# Reading a nanobody interface with a phosphotransferase system protein

Our target was a bacterial phosphotransferase system protein: MKKINILVACGSGIATSTLAADEVKSVCQEYGIDNYQIIKSSMQELQSAAKEADVILTTSVYRGTLSKPYLSVSSFITGINEEKTRAKLGELLQEVTQSNNG

Our starting binder was this nanobody, numbered sequentially along the chain: EVQLVESGGGVVQPGRSLRLSCAASGFPVNRRTLHWVRQAPGKGLEWIGNIYSNGDLDYNPSLKSLVTISRDDSTNTLYLQMNSLRAEDTAIYYCAREAYDFENQRGILAYWGKGTLVTVSS

Co-folded model of the target and the binder:
Amino acid sequence: MKKINILVACGSGIATSTLAADEVKSVCQEYGIDNYQIIKSSMQELQSAAKEADVILTTSVYRGTLSKPYLSVSSFITGINEEKTRAKLGELLQEVTQSNNG
Amino acid sequence: EVQLVESGGGVVQPGRSLRLSCAASGFPVNRRTLHWVRQAPGKGLEWIGNIYSNGDLDYNPSLKSLVTISRDDSTNTLYLQMNSLRAEDTAIYYCAREAYDFENQRGILAYWGKGTLVTVSS
């Protein structure tokens, strides 16, 4: 199976980037995504870092244009609607996995 | 191949309840977000609600008191329970599955059933 590069772009704080990455790992385990790598970047470096990514996750709202699938995971930091975000992330990762394997 | 088949439609009197079914094949219903959408004669599509892969629910606020979405993972079936039906609930009811549209980089309702007609008539 092809390795999925998951970019987590954080706007601030080492603690928030660790929290987001831990939640992403948890979702991967729940949805059976076994072959992945988490790459962290700043929001300023997002456009450059996105070139290596298969999916982009942001901890704050990004309103620009990206060439890769993306999802806001700010709820992992705020705690609001976290379960729905986990479901959306898991479903997106499954879509990306199926697309890459095809 | 992904398929969705709605059933349970028909003619019902105002004030009655009705449960619609959507039999899914080609994927487990607990691994994707599924939606109910309806279209009244001569009108556009109206979103009713969705169930996430983990069972969480969202509803159209204007319909929330009248509908309940549920799922039976063992039979791979999605349900729509409708209560206190009114003439304006006459519509074709569709179930649909989300997928990611990689060309346009957004979620879309990519797979649709043929729909089941509900007519609410006195």

All the structures and binding effects here were computed, and none was measured.

## CDR3 and the target's P69 and L92

Let's begin with Y100H. When this edit was applied to the binder, predicted binding went down sharply. In the parent sequence, meaning the best design so far, Y100 lay against the target's P69, L92 and E95, and its backbone hydrogen-bonded to E95. The histidine design could not be placed reliably, perhaps because a smaller, more polar ring covered the proline and leucine poorly.

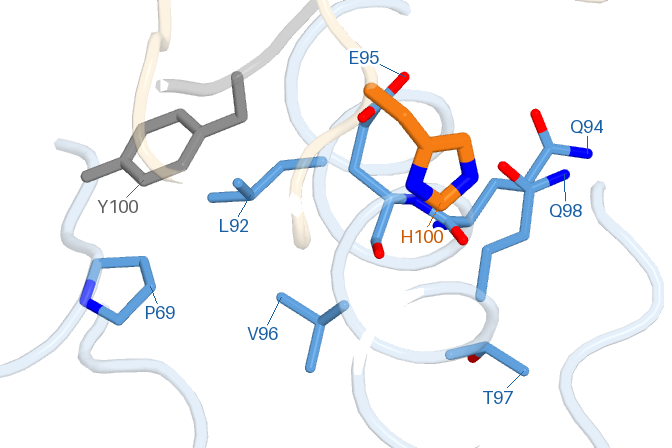
Y100H is overlaid on the parent's pose, old side chain gray and new orange, with target P69, L92, Q94, E95, V96, T97 and Q98 in blue. The close-ups each come from a single predicted structure, whose polar contacts are dashed; the text counts only contacts that most of the models share.

We returned to the parent sequence for Y100M, and the outcome was a decline in predicted binding. Again no dependable pose emerged. The penalty was milder than with histidine, which suggested that methionine's hydrophobic chain could partly stand in for the tyrosine ring.

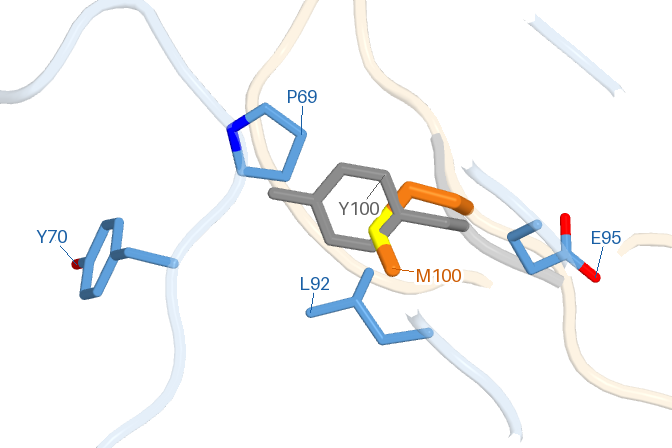
Y100M is overlaid on the parent's pose beside target P69, Y70, L92 and E95.

## CDR1, CDR2 and the helix carrying target E91

The verdict on N30R was that it seemed to hurt modelled binding badly. The binder's N30, in CDR1, had no steady contact with the target, and the arginine design gave no trustworthy pose, so the contacts left this result unexplained.

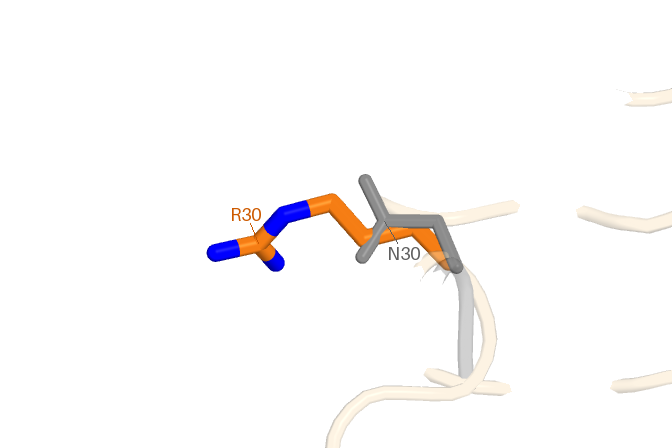
N30R is shown with no target residue near enough to draw.

Following S53N, the complex was predicted to be far less stable. In CDR2, S53 had hydrogen-bonded to the target's Y31 and E91, and also held E91 through packing and a backbone hydrogen bond. The new design's placement was uncertain. Asparagine can form hydrogen bonds too, but it may have been too large for this spot.

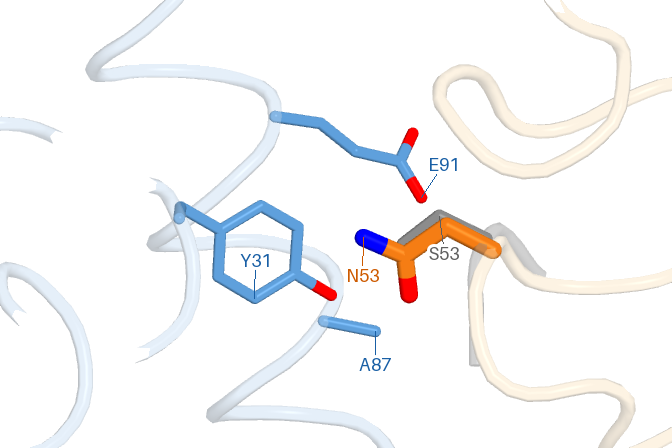
S53N is laid onto the parent's pose near target Y31, A87 and E91.

With T33E, the binder was predicted to hold the target much less tightly. Its T33, in CDR1, had hydrogen-bonded to target E91 through both side chain and backbone. We had no reliable pose afterward, but replacing a hydroxyl donor with a negative charge beside a glutamate would plausibly cause repulsion.

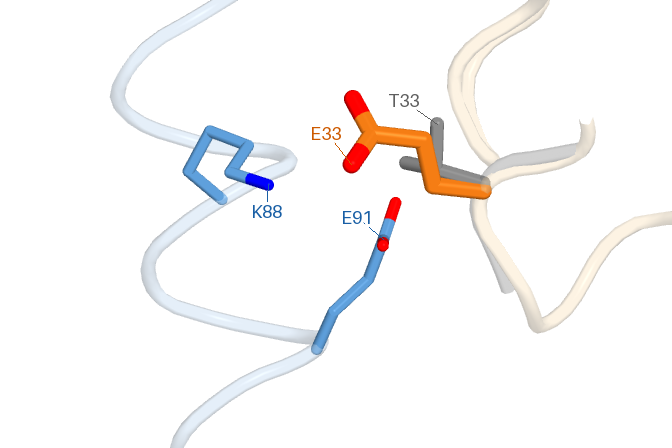
T33E is laid onto the parent's pose near target K88 and E91.

When R32G was applied, computed binding fell steeply. The binder's R32 had formed a salt bridge with target E95 and hydrogen bonds with Q94 and Q98. Glycine has no side chain to do any of this, which probably explained why the design found no convincing pose.

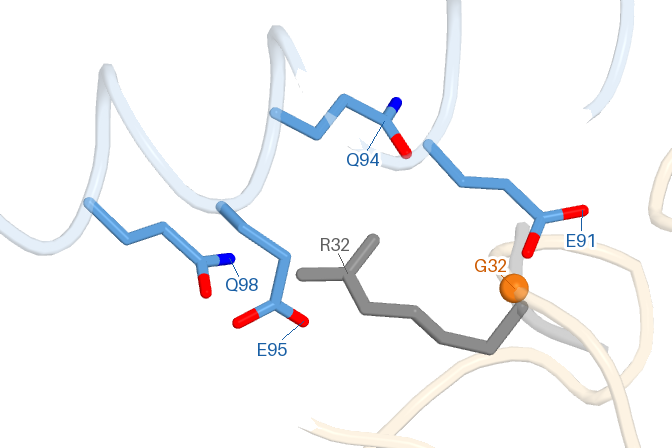
R32G is superimposed on the parent's pose with target E91, Q94, E95 and Q98.

Next door, the edit was R31Y, and the result was a decline in predicted binding. The binder's R31 had only brushed the target's E30, Y31, E91 and Q94, and the tyrosine design could not be positioned with confidence. Such light contacts explained little, though a positive charge near those glutamates may have been useful.

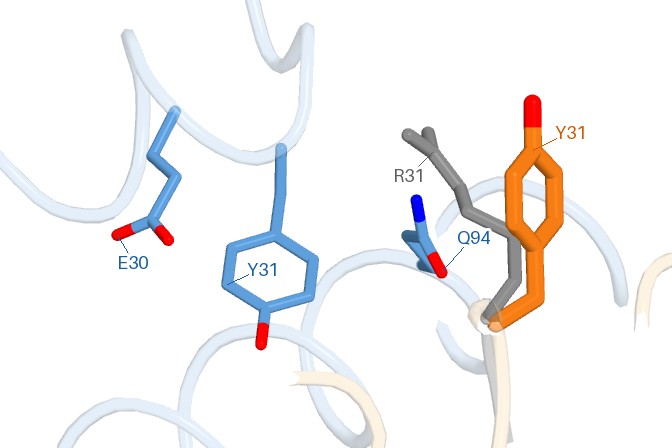
The binder's R31Y is shown with the target's E30, Y31 and Q94.

## CDR3 and the target's L66 to Y70 stretch

Now consider Q105Y, which seemed to help binding in the prediction. Q105 had hydrogen-bonded to the backbone of target L66. Tyrosine bonded to the backbone of S67 instead, and rested along S67, K68, P69 and Y70. The likely benefit was a broad packing surface that still offered a hydrogen bond. This design became the parent sequence.

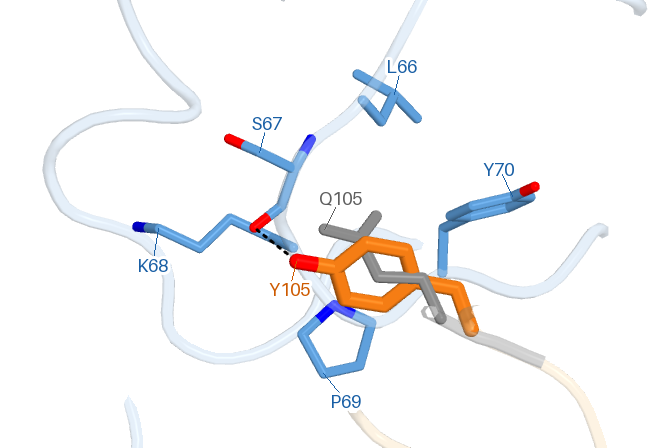
Q105Y is shown with target L66, S67, K68, P69 and Y70.

## The target's helical face

Following R32L on that new parent, the modelled complex was less stable. Leucine only grazed target E91 and E95, and arginine's bonds to Q94, E95 and Q98 were gone. Elsewhere, binder D58 gained packing against target K84, and binder E98 a salt bridge with target K88, but these apparently did not make up the loss.

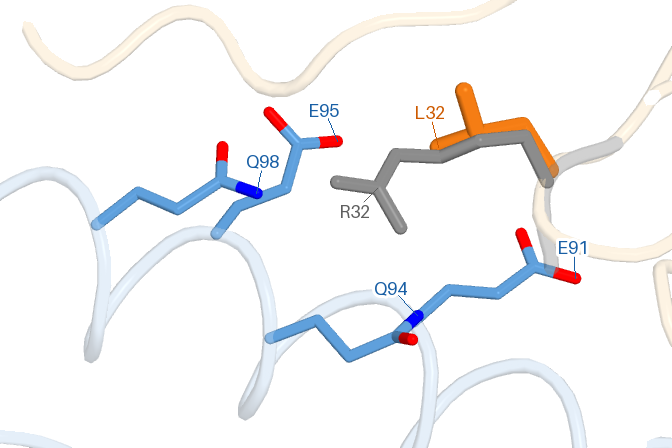
R32L is shown with target E91, Q94, E95 and Q98.

With S53I, the binder appeared to bind far less tightly in the model, and no clear pose emerged. Isoleucine lacked the hydroxyl that had bonded to target Y31 and E91. Like asparagine, it also added bulk where there was probably little room.

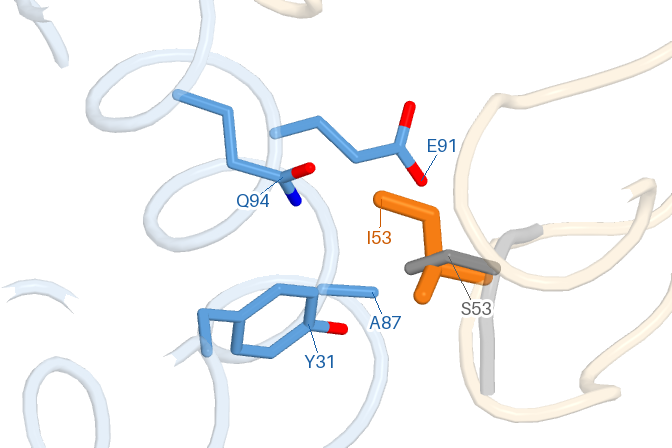
S53I is overlaid on the parent's pose beside target Y31, A87, E91 and Q94.

When F102Y was applied, predicted binding went down a long way. In CDR3, F102 had nestled against the target's P69, E95, V96 and S99. Tyrosine adds only a hydroxyl, yet the design could not be placed reliably. One reading is that the hydroxyl was crowded, or buried without a partner.

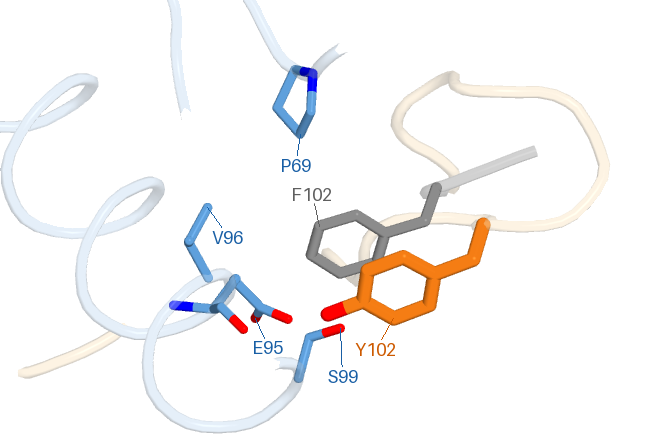
F102Y is overlaid on the parent's pose beside target P69, E95, V96 and S99.

Back in CDR1, the edit was R32N, and the outcome was a large decline in computed binding. The pose was uncertain, but a short, neutral amide presumably could not replace arginine's reach across target Q94, E95 and Q98. Glycine and leucine had likewise lacked its length and charge.

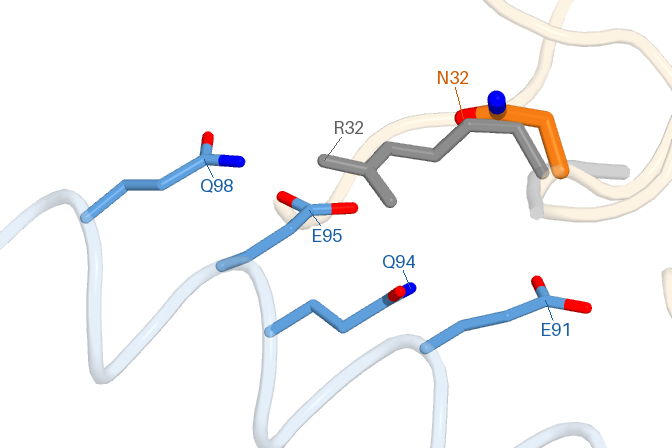
R32N is shown with target E91, Q94, E95 and Q98.

## The flanks at target S67 and K84

As for Y105H, it seemed to hurt predicted binding severely. The parent's tyrosine had covered target S67 through Y70 and bonded to the S67 backbone, whereas the histidine design had no dependable pose. A ring alone was apparently insufficient, and tyrosine's size or hydroxyl may have mattered. We kept Y105.

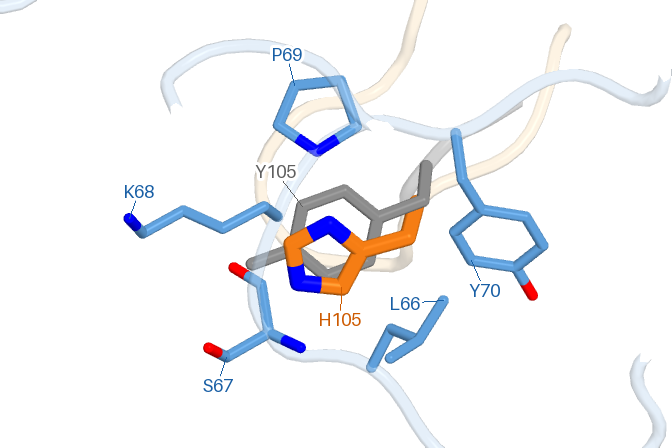
Y105H is shown with target L66, S67, K68, P69 and Y70.

Following D56V, the complex was predicted to be more stable. In CDR2, D56 had leaned on target K84 without forming a salt bridge, while valine packed against both E83 and K84. It may have suited the hydrocarbon parts of those side chains, and removing a negative charge near E83 may also have helped. D56V joined Q105Y in the parent sequence.

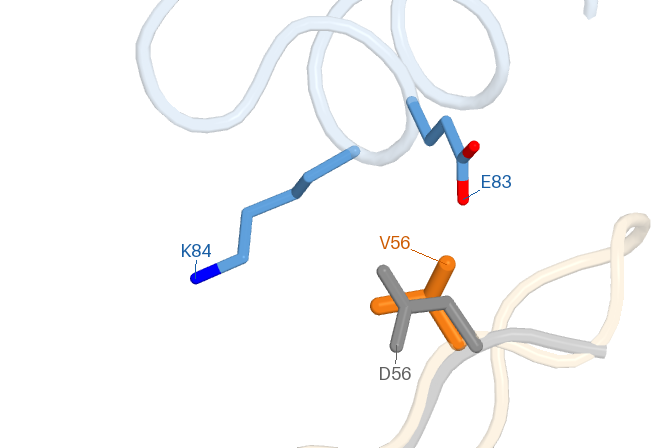
D56V is shown with target E83 and K84.

## Around target E91 and L92

With S53E, the binder was expected to bind much less tightly. Serine's hydrogen bonds to target Y31 and E91 gave way to a design with no settled pose. Glutamate was another larger replacement, so crowding remained a reasonable explanation, possibly compounded by repulsion from E91.

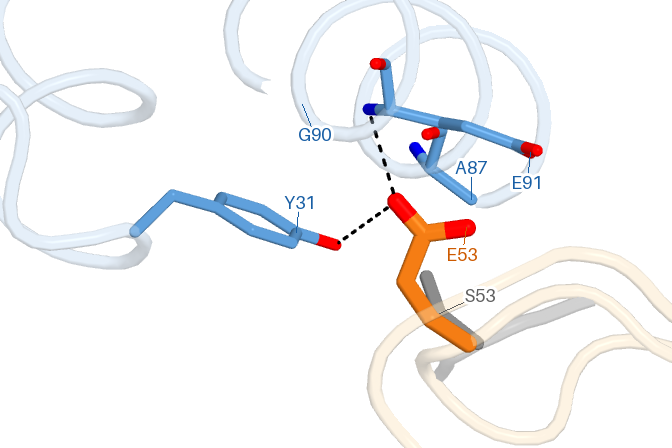
S53E is shown with target Y31, A87, G90 and E91.

When Y100W was applied, modelled binding dropped sharply. Tryptophan touched target P69, L92 and E95, just as tyrosine had, so we had to look elsewhere. Binder Y105 lost its packing against target P69 and Y70, and binder E98 came close to the like-charged target E91. The larger ring may have disturbed its neighbours. Together with histidine and methionine, it suggested a site fitted to tyrosine's shape.

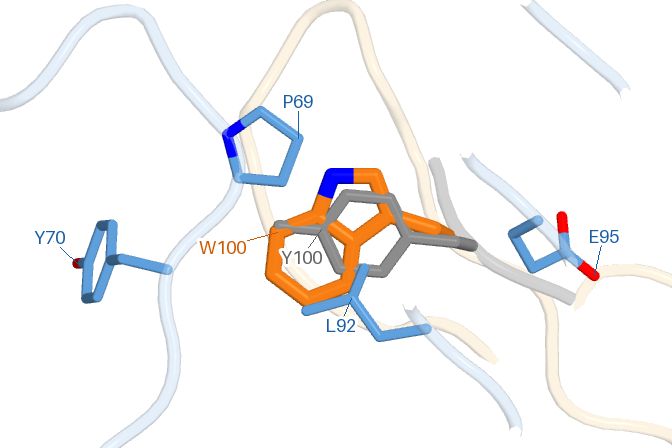
Y100W is shown with target P69, Y70, L92 and E95.

Further along CDR3, the edit was G107F, and the outcome was a large improvement in predicted binding. Glycine had made no lasting contact, while phenylalanine packed against target K88, E91 and L92. Binder E98 also gained a salt bridge with K88, although it sat near the negative E91. The ring probably covered unused surface, outweighing any repulsion, and the edit was kept.

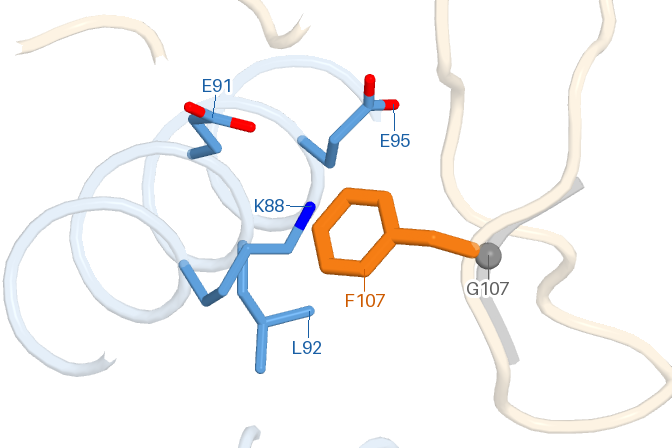
G107F is shown with target K88, E91, L92 and E95.

## The whole interface

The best design overall carried D56V/Q105Y/G107F. It had a confidently modelled interface and was predicted to bind far better than the starting nanobody.

Here is its sequence: EVQLVESGGGVVQPGRSLRLSCAASGFPVNRRTLHWVRQAPGKGLEWIGNIYSNGVLDYNPSLKSLVTISRDDSTNTLYLQMNSLRAEDTAIYYCAREAYDFENYRFILAYWGKGTLVTVSS

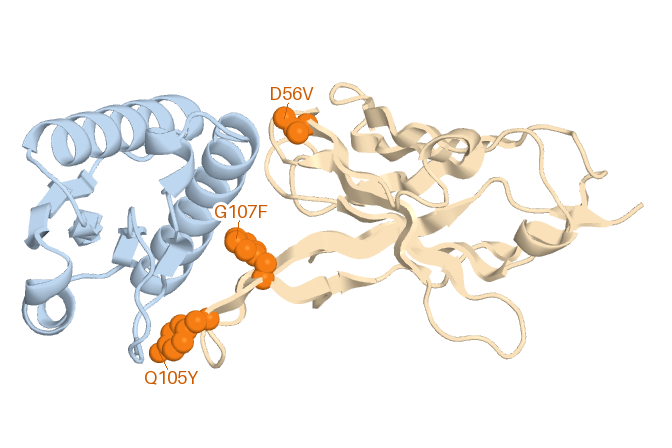
The whole final complex is shown with the target pale blue, the binder pale orange and the D56V/Q105Y/G107F side chains as orange spheres.

So what did this target want from a binder? At its acidic helical face, the predictions favored hydrogen-bond donors and positive charge. That meant the binder's long R32 reaching target Q94, E95 and Q98, and the small hydroxyl side chains of T33 and S53 meeting target E91. Salt bridges from binder D58, R97 and E98 to target K84, E95 and K88, respectively, were also present, though no edit tested them.

Around that polar centre, they favored well-fitted packing. In CDR3, this meant tyrosine at 100 and phenylalanine at 102, both between target P69 and the helix, tyrosine at 105 along target S67 to Y70, and phenylalanine at 107 against target K88, E91 and L92. In CDR2, valine was preferred to aspartate at 56.

They argued against enlarging the binder's S53, putting an acid at 33, giving up arginine at 31 or 32, or adding one at 30. They also warned against treating aromatic rings as interchangeable at 100, 102 and 105. The predicted gains came from adding packing where the binder had made little contact, while leaving its closely fitted residues in place.